Researcher: The target is a bacterial NAD-dependent epimerase/dehydratase domain-containing protein.

Target sequence: MSKGKRVFVTGSTGCIGTHAVELIMEEGAEVFGFNRSAPLDLSGKSLYHYIKGDLADQQSLKAALEEARPTHVLHLGALQTPDCRDYPMRGMEVNLMGTALLFKACSDMQLPLERFVFASSSAVNGPRSLYGPEGVRPEDPYQPFNLYGYWKIAGEGMAQAFQQATQVPTVSLRLATTYGPGRDRGFTAAMTSAIKAVVKSESYEIPYRGRENYHFSLDVGAGFARATLDPFSGYGVYNLLGETRSVDEFIALLGEEAEQFGLSADLIAYAEDAEETPFIYDLNDDATRSAFPSMPKTSLQAGIRASIQFFQAKN

Starting minibinder: DESYSSFFSVDSFIGLVSIMKKASKQFGDDSEEIAEFGKDEIRKILKLFLPEDDVEKVMKYLE

Modelled complex:
Amino acid sequence: MSKGKRVFVTGSTGCIGTHAVELIMEEGAEVFGFNRSAPLDLSGKSLYHYIKGDLADQQSLKAALEEARPTHVLHLGALQTPDCRDYPMRGMEVNLMGTALLFKACSDMQLPLERFVFASSSAVNGPRSLYGPEGVRPEDPYQPFNLYGYWKIAGEGMAQAFQQATQVPTVSLRLATTYGPGRDRGFTAAMTSAIKAVVKSESYEIPYRGRENYHFSLDVGAGFARATLDPFSGYGVYNLLGETRSVDEFIALLGEEAEQFGLSADLIAYAEDAEETPFIYDLNDDATRSAFPSMPKTSLQAGIRASIQFFQAKN
Amino acid sequence: DESYSSFFSVDSFIGLVSIMKKASKQFGDDSEEIAEFGKDEIRKILKLFLPEDDVEKVMKYLE
């Protein structure tokens, strides 16, 4: 049980944040959500406290941390890859400087910290040719294809420096492709959009081909909740993974599950110019499984089924 | 004490500058504004954690 824990969460209203916050509160911890925009639905949620602010604003962070006086920090807040591409200076202010400001405040303010969790990304990895046959491990070389990935690897470096300086147990989790409830925007939203289109009997064109590691959104949130609340010491970087499948296999499973609900995936197709992406999909999570054995593992088939059920209920 | 401050050493931040240098090389010739902004952001970050003399030591790794 996590009574008495005070968890400061940046990005608490995003897909991953929503699921993680829910589980953290279910264990009896208080959550202090730090966001620029509208809070989560607060009806009946006495353990959730909204604090408005901006990661790039040092005074905003300090005030929020003083109000929360957290025992745990879960840093999920970031601009995603498309925003970092389209607004690179703002991406630096939020993902790079904002992360630095958060670590600095946490090291200076004499907070009763027991844990820091940083959301990194598989975007730090380079092309498959850099890696051996055992899959890509966290200790393998980085070579991001974009600015988003560069700032995530910078954040990992600052997390390591923070743990060394403060001795606060610190975890960096590299997440893969998220699908399911709450994943409505971003580069990897295609799988969620395909499921939603099936539920609505609408067409959808998937913009890429190839293989990806698909991670059910509730499991991603649970992974961050376990990294926040479970026993841990020192510093580590971990791959937070679901299941590696091709887009073709995903479409086939979607069709199979859709039939169980009287639905069809016949209107799901590839976009005219869909090509395989160069992004890594062959990742290794042995260290993650060892460090956090209670992280859930929902199969792609079960995650698709749960997603259909969720989206039907919202209709 | 001084041991807490010393945990944020120059070596801890040489990697950060190297990461920015690689990122700047990837977008540098077509994005001089981005490269200068990134250099300024790195300097600001270093000033949060390091004494002024050490900031300049680390900044030399961008060259």

Modeller: All structures and binding outcomes here are computed predictions, not measurements.

Researcher: What does p.Phe37Trp do? In the binder's second helix, Phe37 rests against target Met89, Met92 and Glu93.

Modeller: It ranks far lower than the starting sequence, with no reliable pose. The larger indole may not fit where the phenyl ring sits.

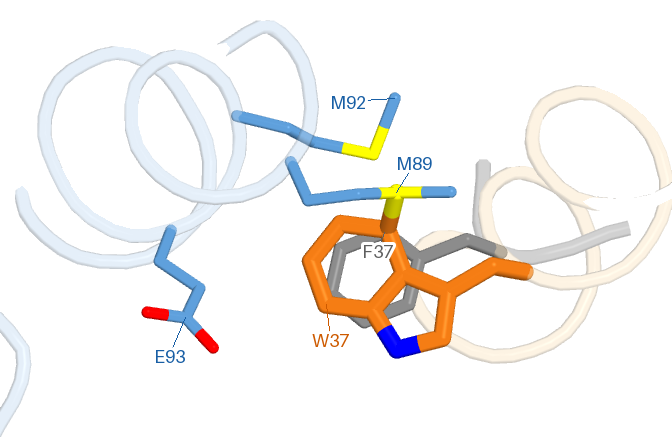
Binder p.Phe37Trp near target Met89, Met92 and Glu93, with the old side chain gray, the new one orange and target residues blue. Each close-up shows one of several predicted models, with close polar atoms joined by dashes; only those that persist from model to model count as bonds in the text.

Researcher: Further along that helix, Phe49 touches target Ala100 and Lys104. What about p.Phe49Glu?

Modeller: The ranking falls steeply, and the binder's placement is uncertain. Glutamate could in principle pair with lysine, but this site probably needs nonpolar contact.

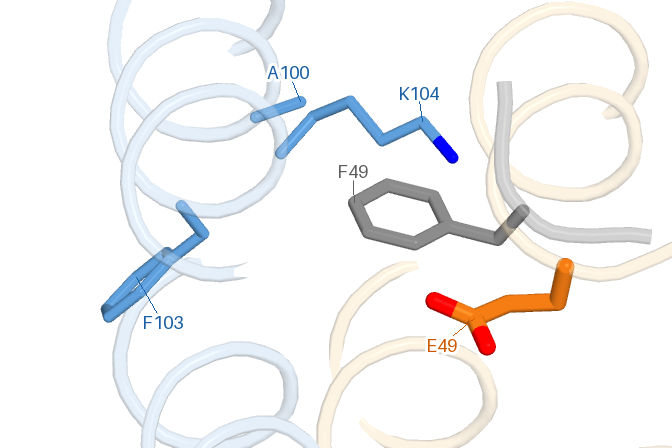
p.Phe49Glu laid onto the earlier pose, near target Ala100, Phe103 and Lys104.

Researcher: Consider p.Phe7Tyr/p.Met20Ile/p.Lys22Gly/p.Lys44Tyr. Binder Phe7, Lys22 and Lys44 touch target Ala165, Tyr150 and Met97 respectively, while Met20 grazes target Leu96 and Trp151.

Modeller: That ranks lower. The tyrosines keep the old partners, and Ile20 meets target Leu96, but Gly22 hardly reaches target Tyr150. No single substitution can be blamed.

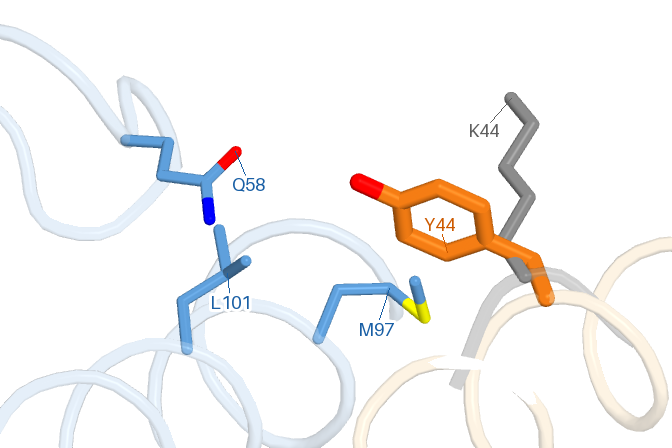
p.Lys44Tyr near target Gln58, Met97 and Leu101.

Researcher: And p.Phe37Lys, replacing the ring against target Met89, Met92 and Glu93?

Modeller: Far lower, without a dependable pose. Any attraction to target Glu93 seems a poor exchange for a hydrophobic ring against two methionines.

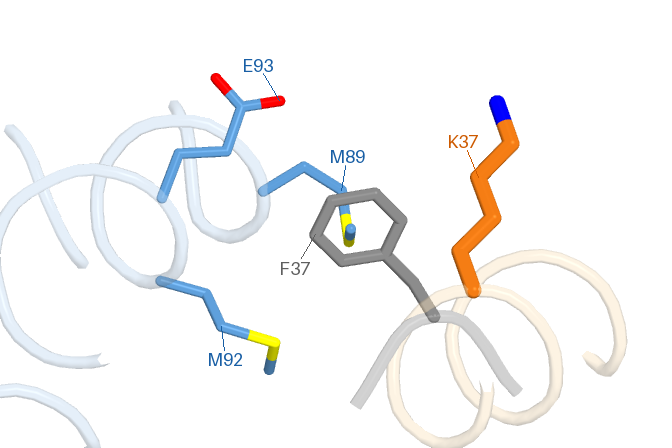
p.Phe37Lys near target Met89, Met92 and Glu93.

Researcher: In the binder's first helix, Ile19 contacts target Tyr142, Tyr150, Ile153 and Ala154. How does p.Ile19Val fare?

Modeller: It ranks higher and becomes the parent sequence. Valine keeps every partner except Ala154. It is still branched and nonpolar, and being one carbon smaller may ease the fit.

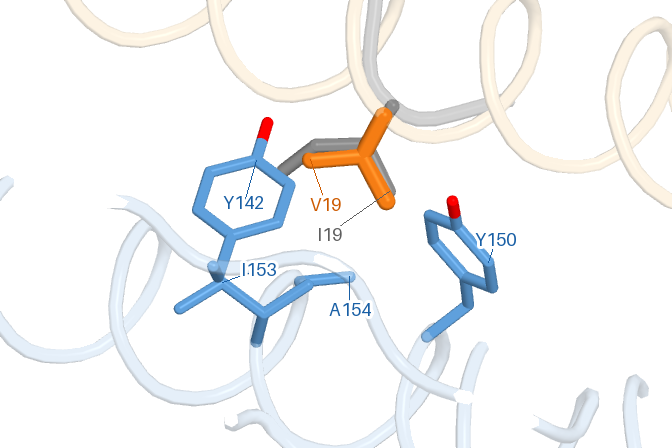
p.Ile19Val near target Tyr142, Tyr150, Ile153 and Ala154.

Researcher: What about p.Asp1Ser? The binder's first residue has no consistent target contact.

Modeller: This step ranks far below the parent sequence and yields no trustworthy pose. The contacts do not explain why.

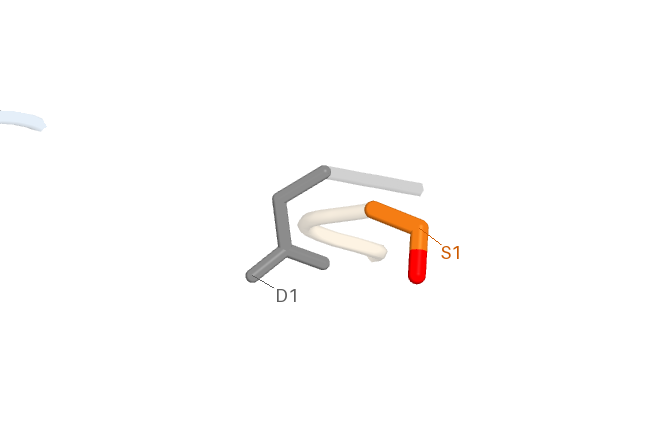
p.Asp1Ser laid onto the earlier pose, with no target residue close enough to draw.

Researcher: Phe7, in the binder's opening loop, lies against target Ala165. What happens with p.Phe7Val?

Modeller: The variant ranks higher, so Val7 joins Val19 in the parent sequence. Valine only brushes target Ala165, while binder Lys22 gains a hydrogen bond to the backbone of target Tyr142. Removing the ring may let the binder settle differently.

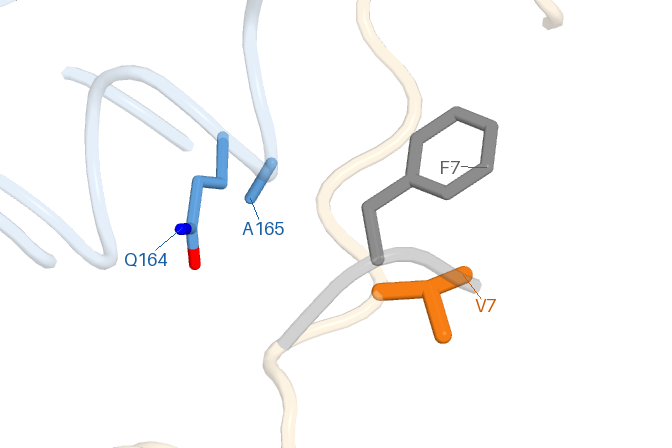
p.Phe7Val near target Gln164 and Ala165.

Researcher: How about p.Phe37Tyr, adding a hydroxyl to the ring on target Met89, Met92 and Glu93?

Modeller: It ranks lower, though less drastically than tryptophan or lysine did. Tyr37 keeps only Met89, and binder Lys22 loses its hydrogen bond, although some contacts appear elsewhere. The site seems sensitive to both size and polarity.

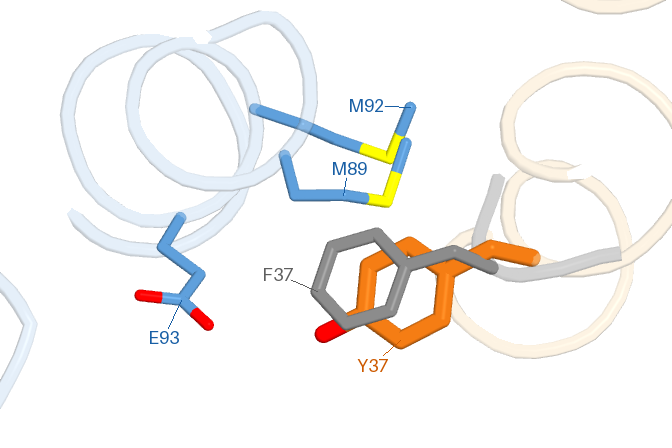
p.Phe37Tyr near target Met89, Met92 and Glu93.

Researcher: Take p.Val19Ala/p.Met20Trp/p.Gln26Asp/p.Leu48Met. Binder Val19 now touches target Ile153, and Met20 target Trp151. Binder Gln26 hydrogen-bonds to target Tyr150 and the Pro144 backbone, and Leu48 contacts target Ala100, Leu101 and Lys104.

Modeller: The combination ranks far lower, and the pose moves. Trp20 reaches five target residues and Met48 adds target Met97, but Asp26 has no stable partner. Binder Phe8 loses target Ser107 and Phe162, and binder Leu16 loses target Ala154. The new bulk may displace the binder, though the effects cannot be separated.

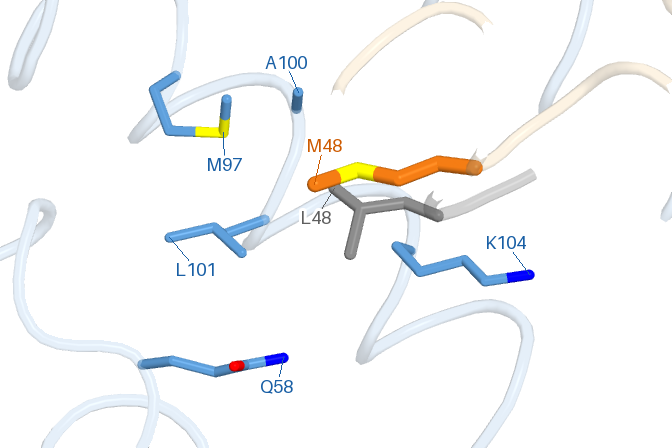
p.Leu48Met near target Met97, Ala100, Leu101 and Lys104.

Researcher: In the first helix, binder Phe27 contacts target Phe145, Asn146, Leu147 and Tyr150. What does p.Phe27Glu give?

Modeller: A much lower ranking and no convincing pose. A carboxylate is probably ill suited to this largely aromatic and aliphatic patch.

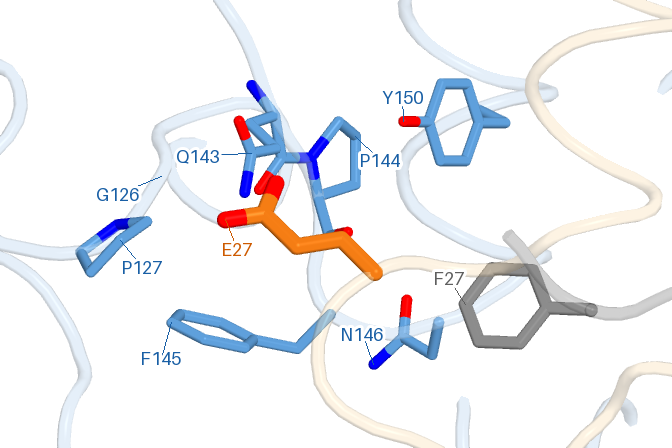
p.Phe27Glu laid onto the earlier pose, near target Phe145, Asn146 and Tyr150.

Researcher: And p.Ser12Ala? Binder Ser12 lightly touches target Ala161 and Gln164.

Modeller: It ranks far lower. Ala12 makes no lasting contact, and binder Lys22 loses its bond to target Tyr142. The hydroxyl may help position the first helix, though such light contact hardly explains so large a drop.

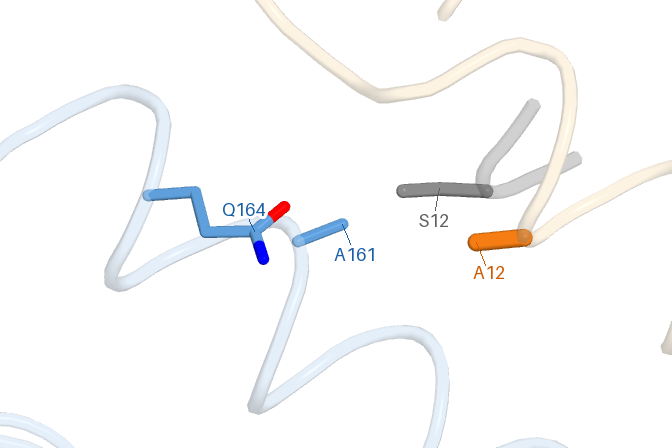
p.Ser12Ala near target Ala161 and Gln164.

Researcher: What about p.Lys22Gly alone? The lysine lies on target Tyr150 and hydrogen-bonds to the target's Tyr142 backbone.

Modeller: Lower than the parent sequence. Gly22 loses the bond and only skims Tyr150. Binder Ser12 and Phe13 gain contact with target Ala161, and binder Val19 with target Tyr150, apparently without compensating.

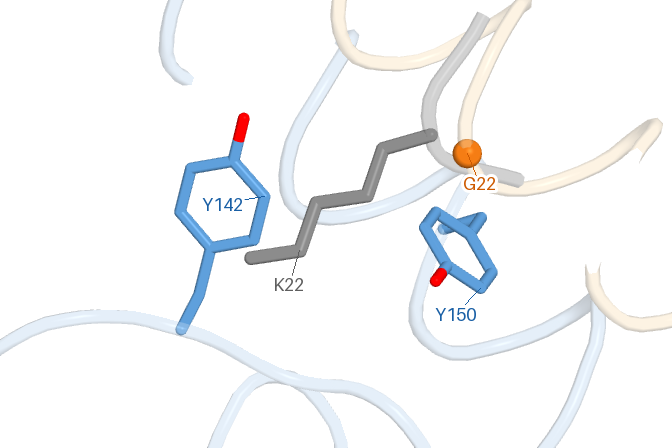
p.Lys22Gly near target Tyr142 and Tyr150.

Researcher: Consider p.Tyr4Leu/p.Met20Leu/p.Lys22Trp/p.Phe27Ser. Binder Tyr4 grazes target Ser107 and Gln110. The others touch target Trp151, Tyr142 and Tyr150, and the patch around Leu147, respectively.

Modeller: This ranks far lower, with an altered pose. Of the new residues, only Trp22 holds a contact, to target Leu147, and binder Phe8 loses three partners. Removing the Phe27 ring may contribute, but this step does not isolate it.

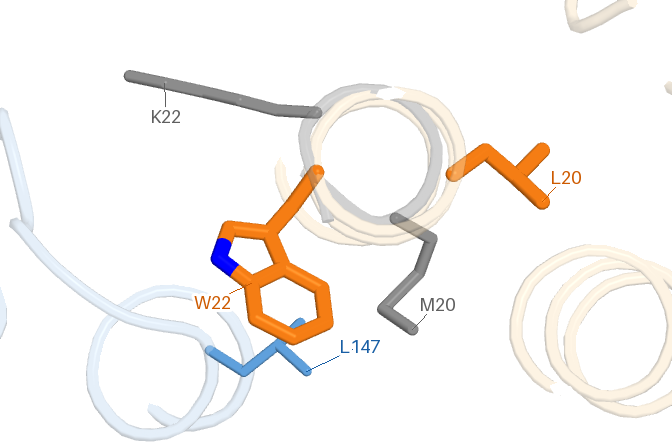
p.Lys22Trp and p.Met20Leu near target Leu147, with the old binder laid onto the new pose.

Researcher: What of p.Ala23Met/p.Glu41Gln/p.Lys44Leu/p.Phe49Leu? Binder Ala23 touches target Tyr150, Glu41 brushes target Glu93 and Met97, Lys44 meets target Met97, and Phe49 meets target Ala100 and Lys104.

Modeller: The ranking drops sharply, and no pose is credible. Crowding at binder position 23 or losing the ring at 49 could be responsible, but neither is tested alone here.

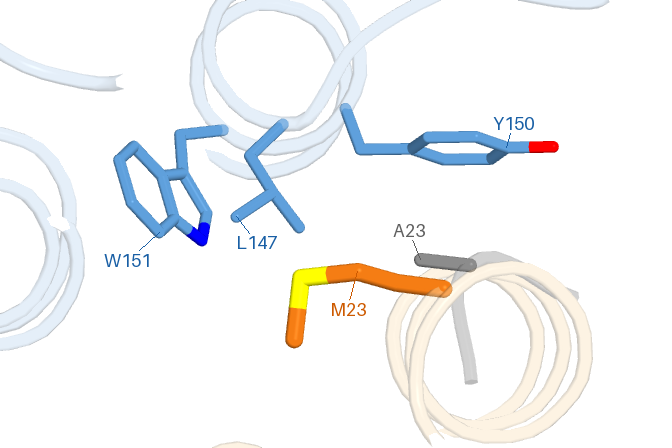
p.Ala23Met near target Leu147, Tyr150 and Trp151.

Researcher: In the opening loop, binder Phe8 contacts target Ser107, Ala161, Phe162 and Ala165. How does p.Phe8Val do?

Modeller: It ranks far lower and cannot be placed reliably. Valine is nonpolar but probably too short to bridge these two target helices.

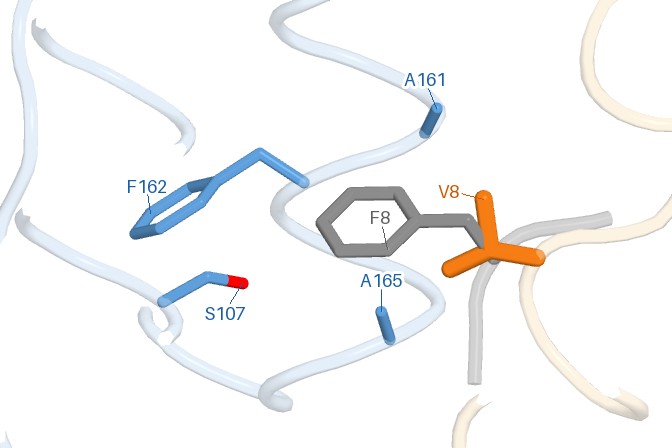
p.Phe8Val near target Ser107, Ala161, Phe162 and Ala165.

Researcher: And p.Phe8Ser, against the same four target residues?

Modeller: Also far lower, with the pose again unresolved. Both small replacements suggest that the ring, unlike the one at position 7, acts as an anchor.

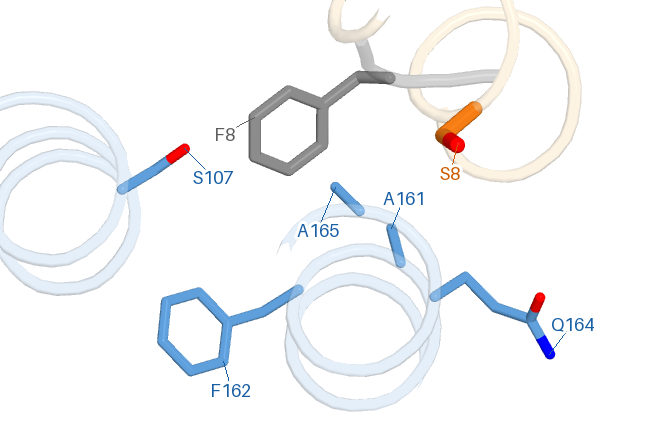
p.Phe8Ser near target Ser107, Ala161, Phe162 and Ala165.

Researcher: What about p.Asp1Ser/p.Lys22Gly/p.Asp40Ser/p.Glu63Asp? Of these binder residues, only Lys22 consistently touches the target, at Tyr142 and Tyr150.

Modeller: This ranks higher and becomes the parent sequence. Gly22 barely reaches target Tyr150, and the other three remain out of contact. Binder Val19, Ala23 and Gln26 gain target Tyr150, Trp151 and Leu147 respectively, while Gln26 loses its hydrogen bonds and binder Phe27 loses target Phe145. Since p.Asp1Ser and p.Lys22Gly each ranked lower alone, their effects appear to depend on context. The contacts do not establish the cause.

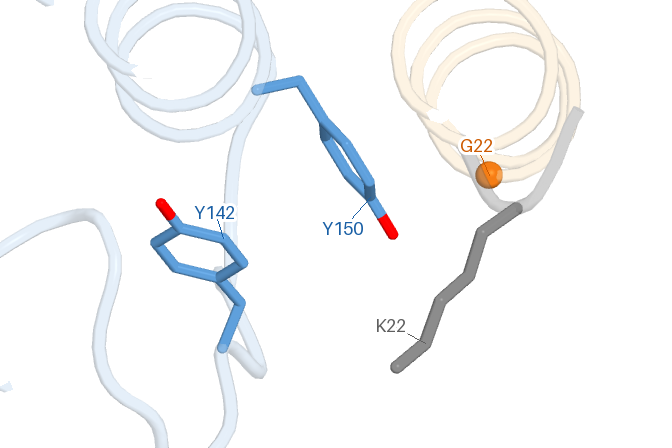
p.Lys22Gly near target Tyr142 and Tyr150.

Researcher: Which design is best overall?

Modeller: The one carrying p.Asp1Ser/p.Phe7Val/p.Ile19Val/p.Lys22Gly/p.Asp40Ser/p.Glu63Asp. It ranks far higher than the start, with a confidently predicted interface.

Final sequence: SESYSSVFSVDSFIGLVSVMKGASKQFGDDSEEIAEFGKSEIRKILKLFLPEDDVEKVMKYLD

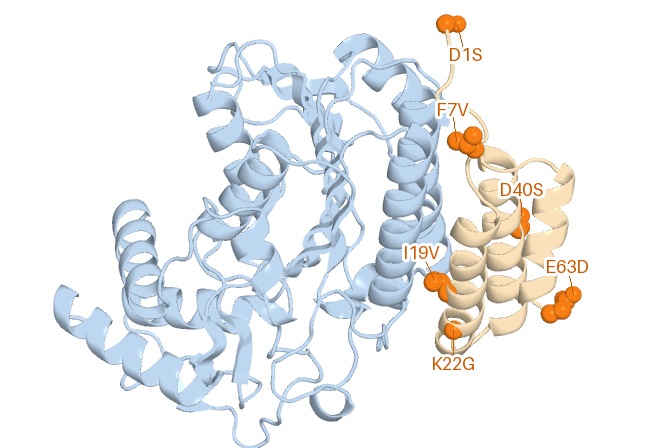
The final complex, with the target pale blue, the binder pale orange and side chains that differ from the start as orange spheres.

Researcher: What does this target want from a binder?

Modeller: The predictions favor a largely hydrophobic face built around four phenylalanines. Binder Phe8 sits against target Ser107, Ala161, Phe162 and Ala165, and Phe27 against target Met92 and Leu147. Binder Phe37 covers target Met89, Met92 and Glu93, and Phe49 covers target Ala100, Phe103 and Lys104.

Nonpolar binder residues fill in around them: Leu16, Val19, Met20 and Ala23 along target Tyr150 to Ala154, and Ile45 and Leu48 along target Leu96 to Lys104. Valine is favored over the larger original residues at binder positions 7 and 19. Serine is favored over alanine at 12, where it hydrogen-bonds to target Gln164 in the final model.

The predictions argue against shrinking Phe8, putting charge at binder positions 27, 37 or 49, or enlarging Phe37 even by a hydroxyl. Extra contacts need not raise the ranking, and a substitution is best judged together with those that accompany it.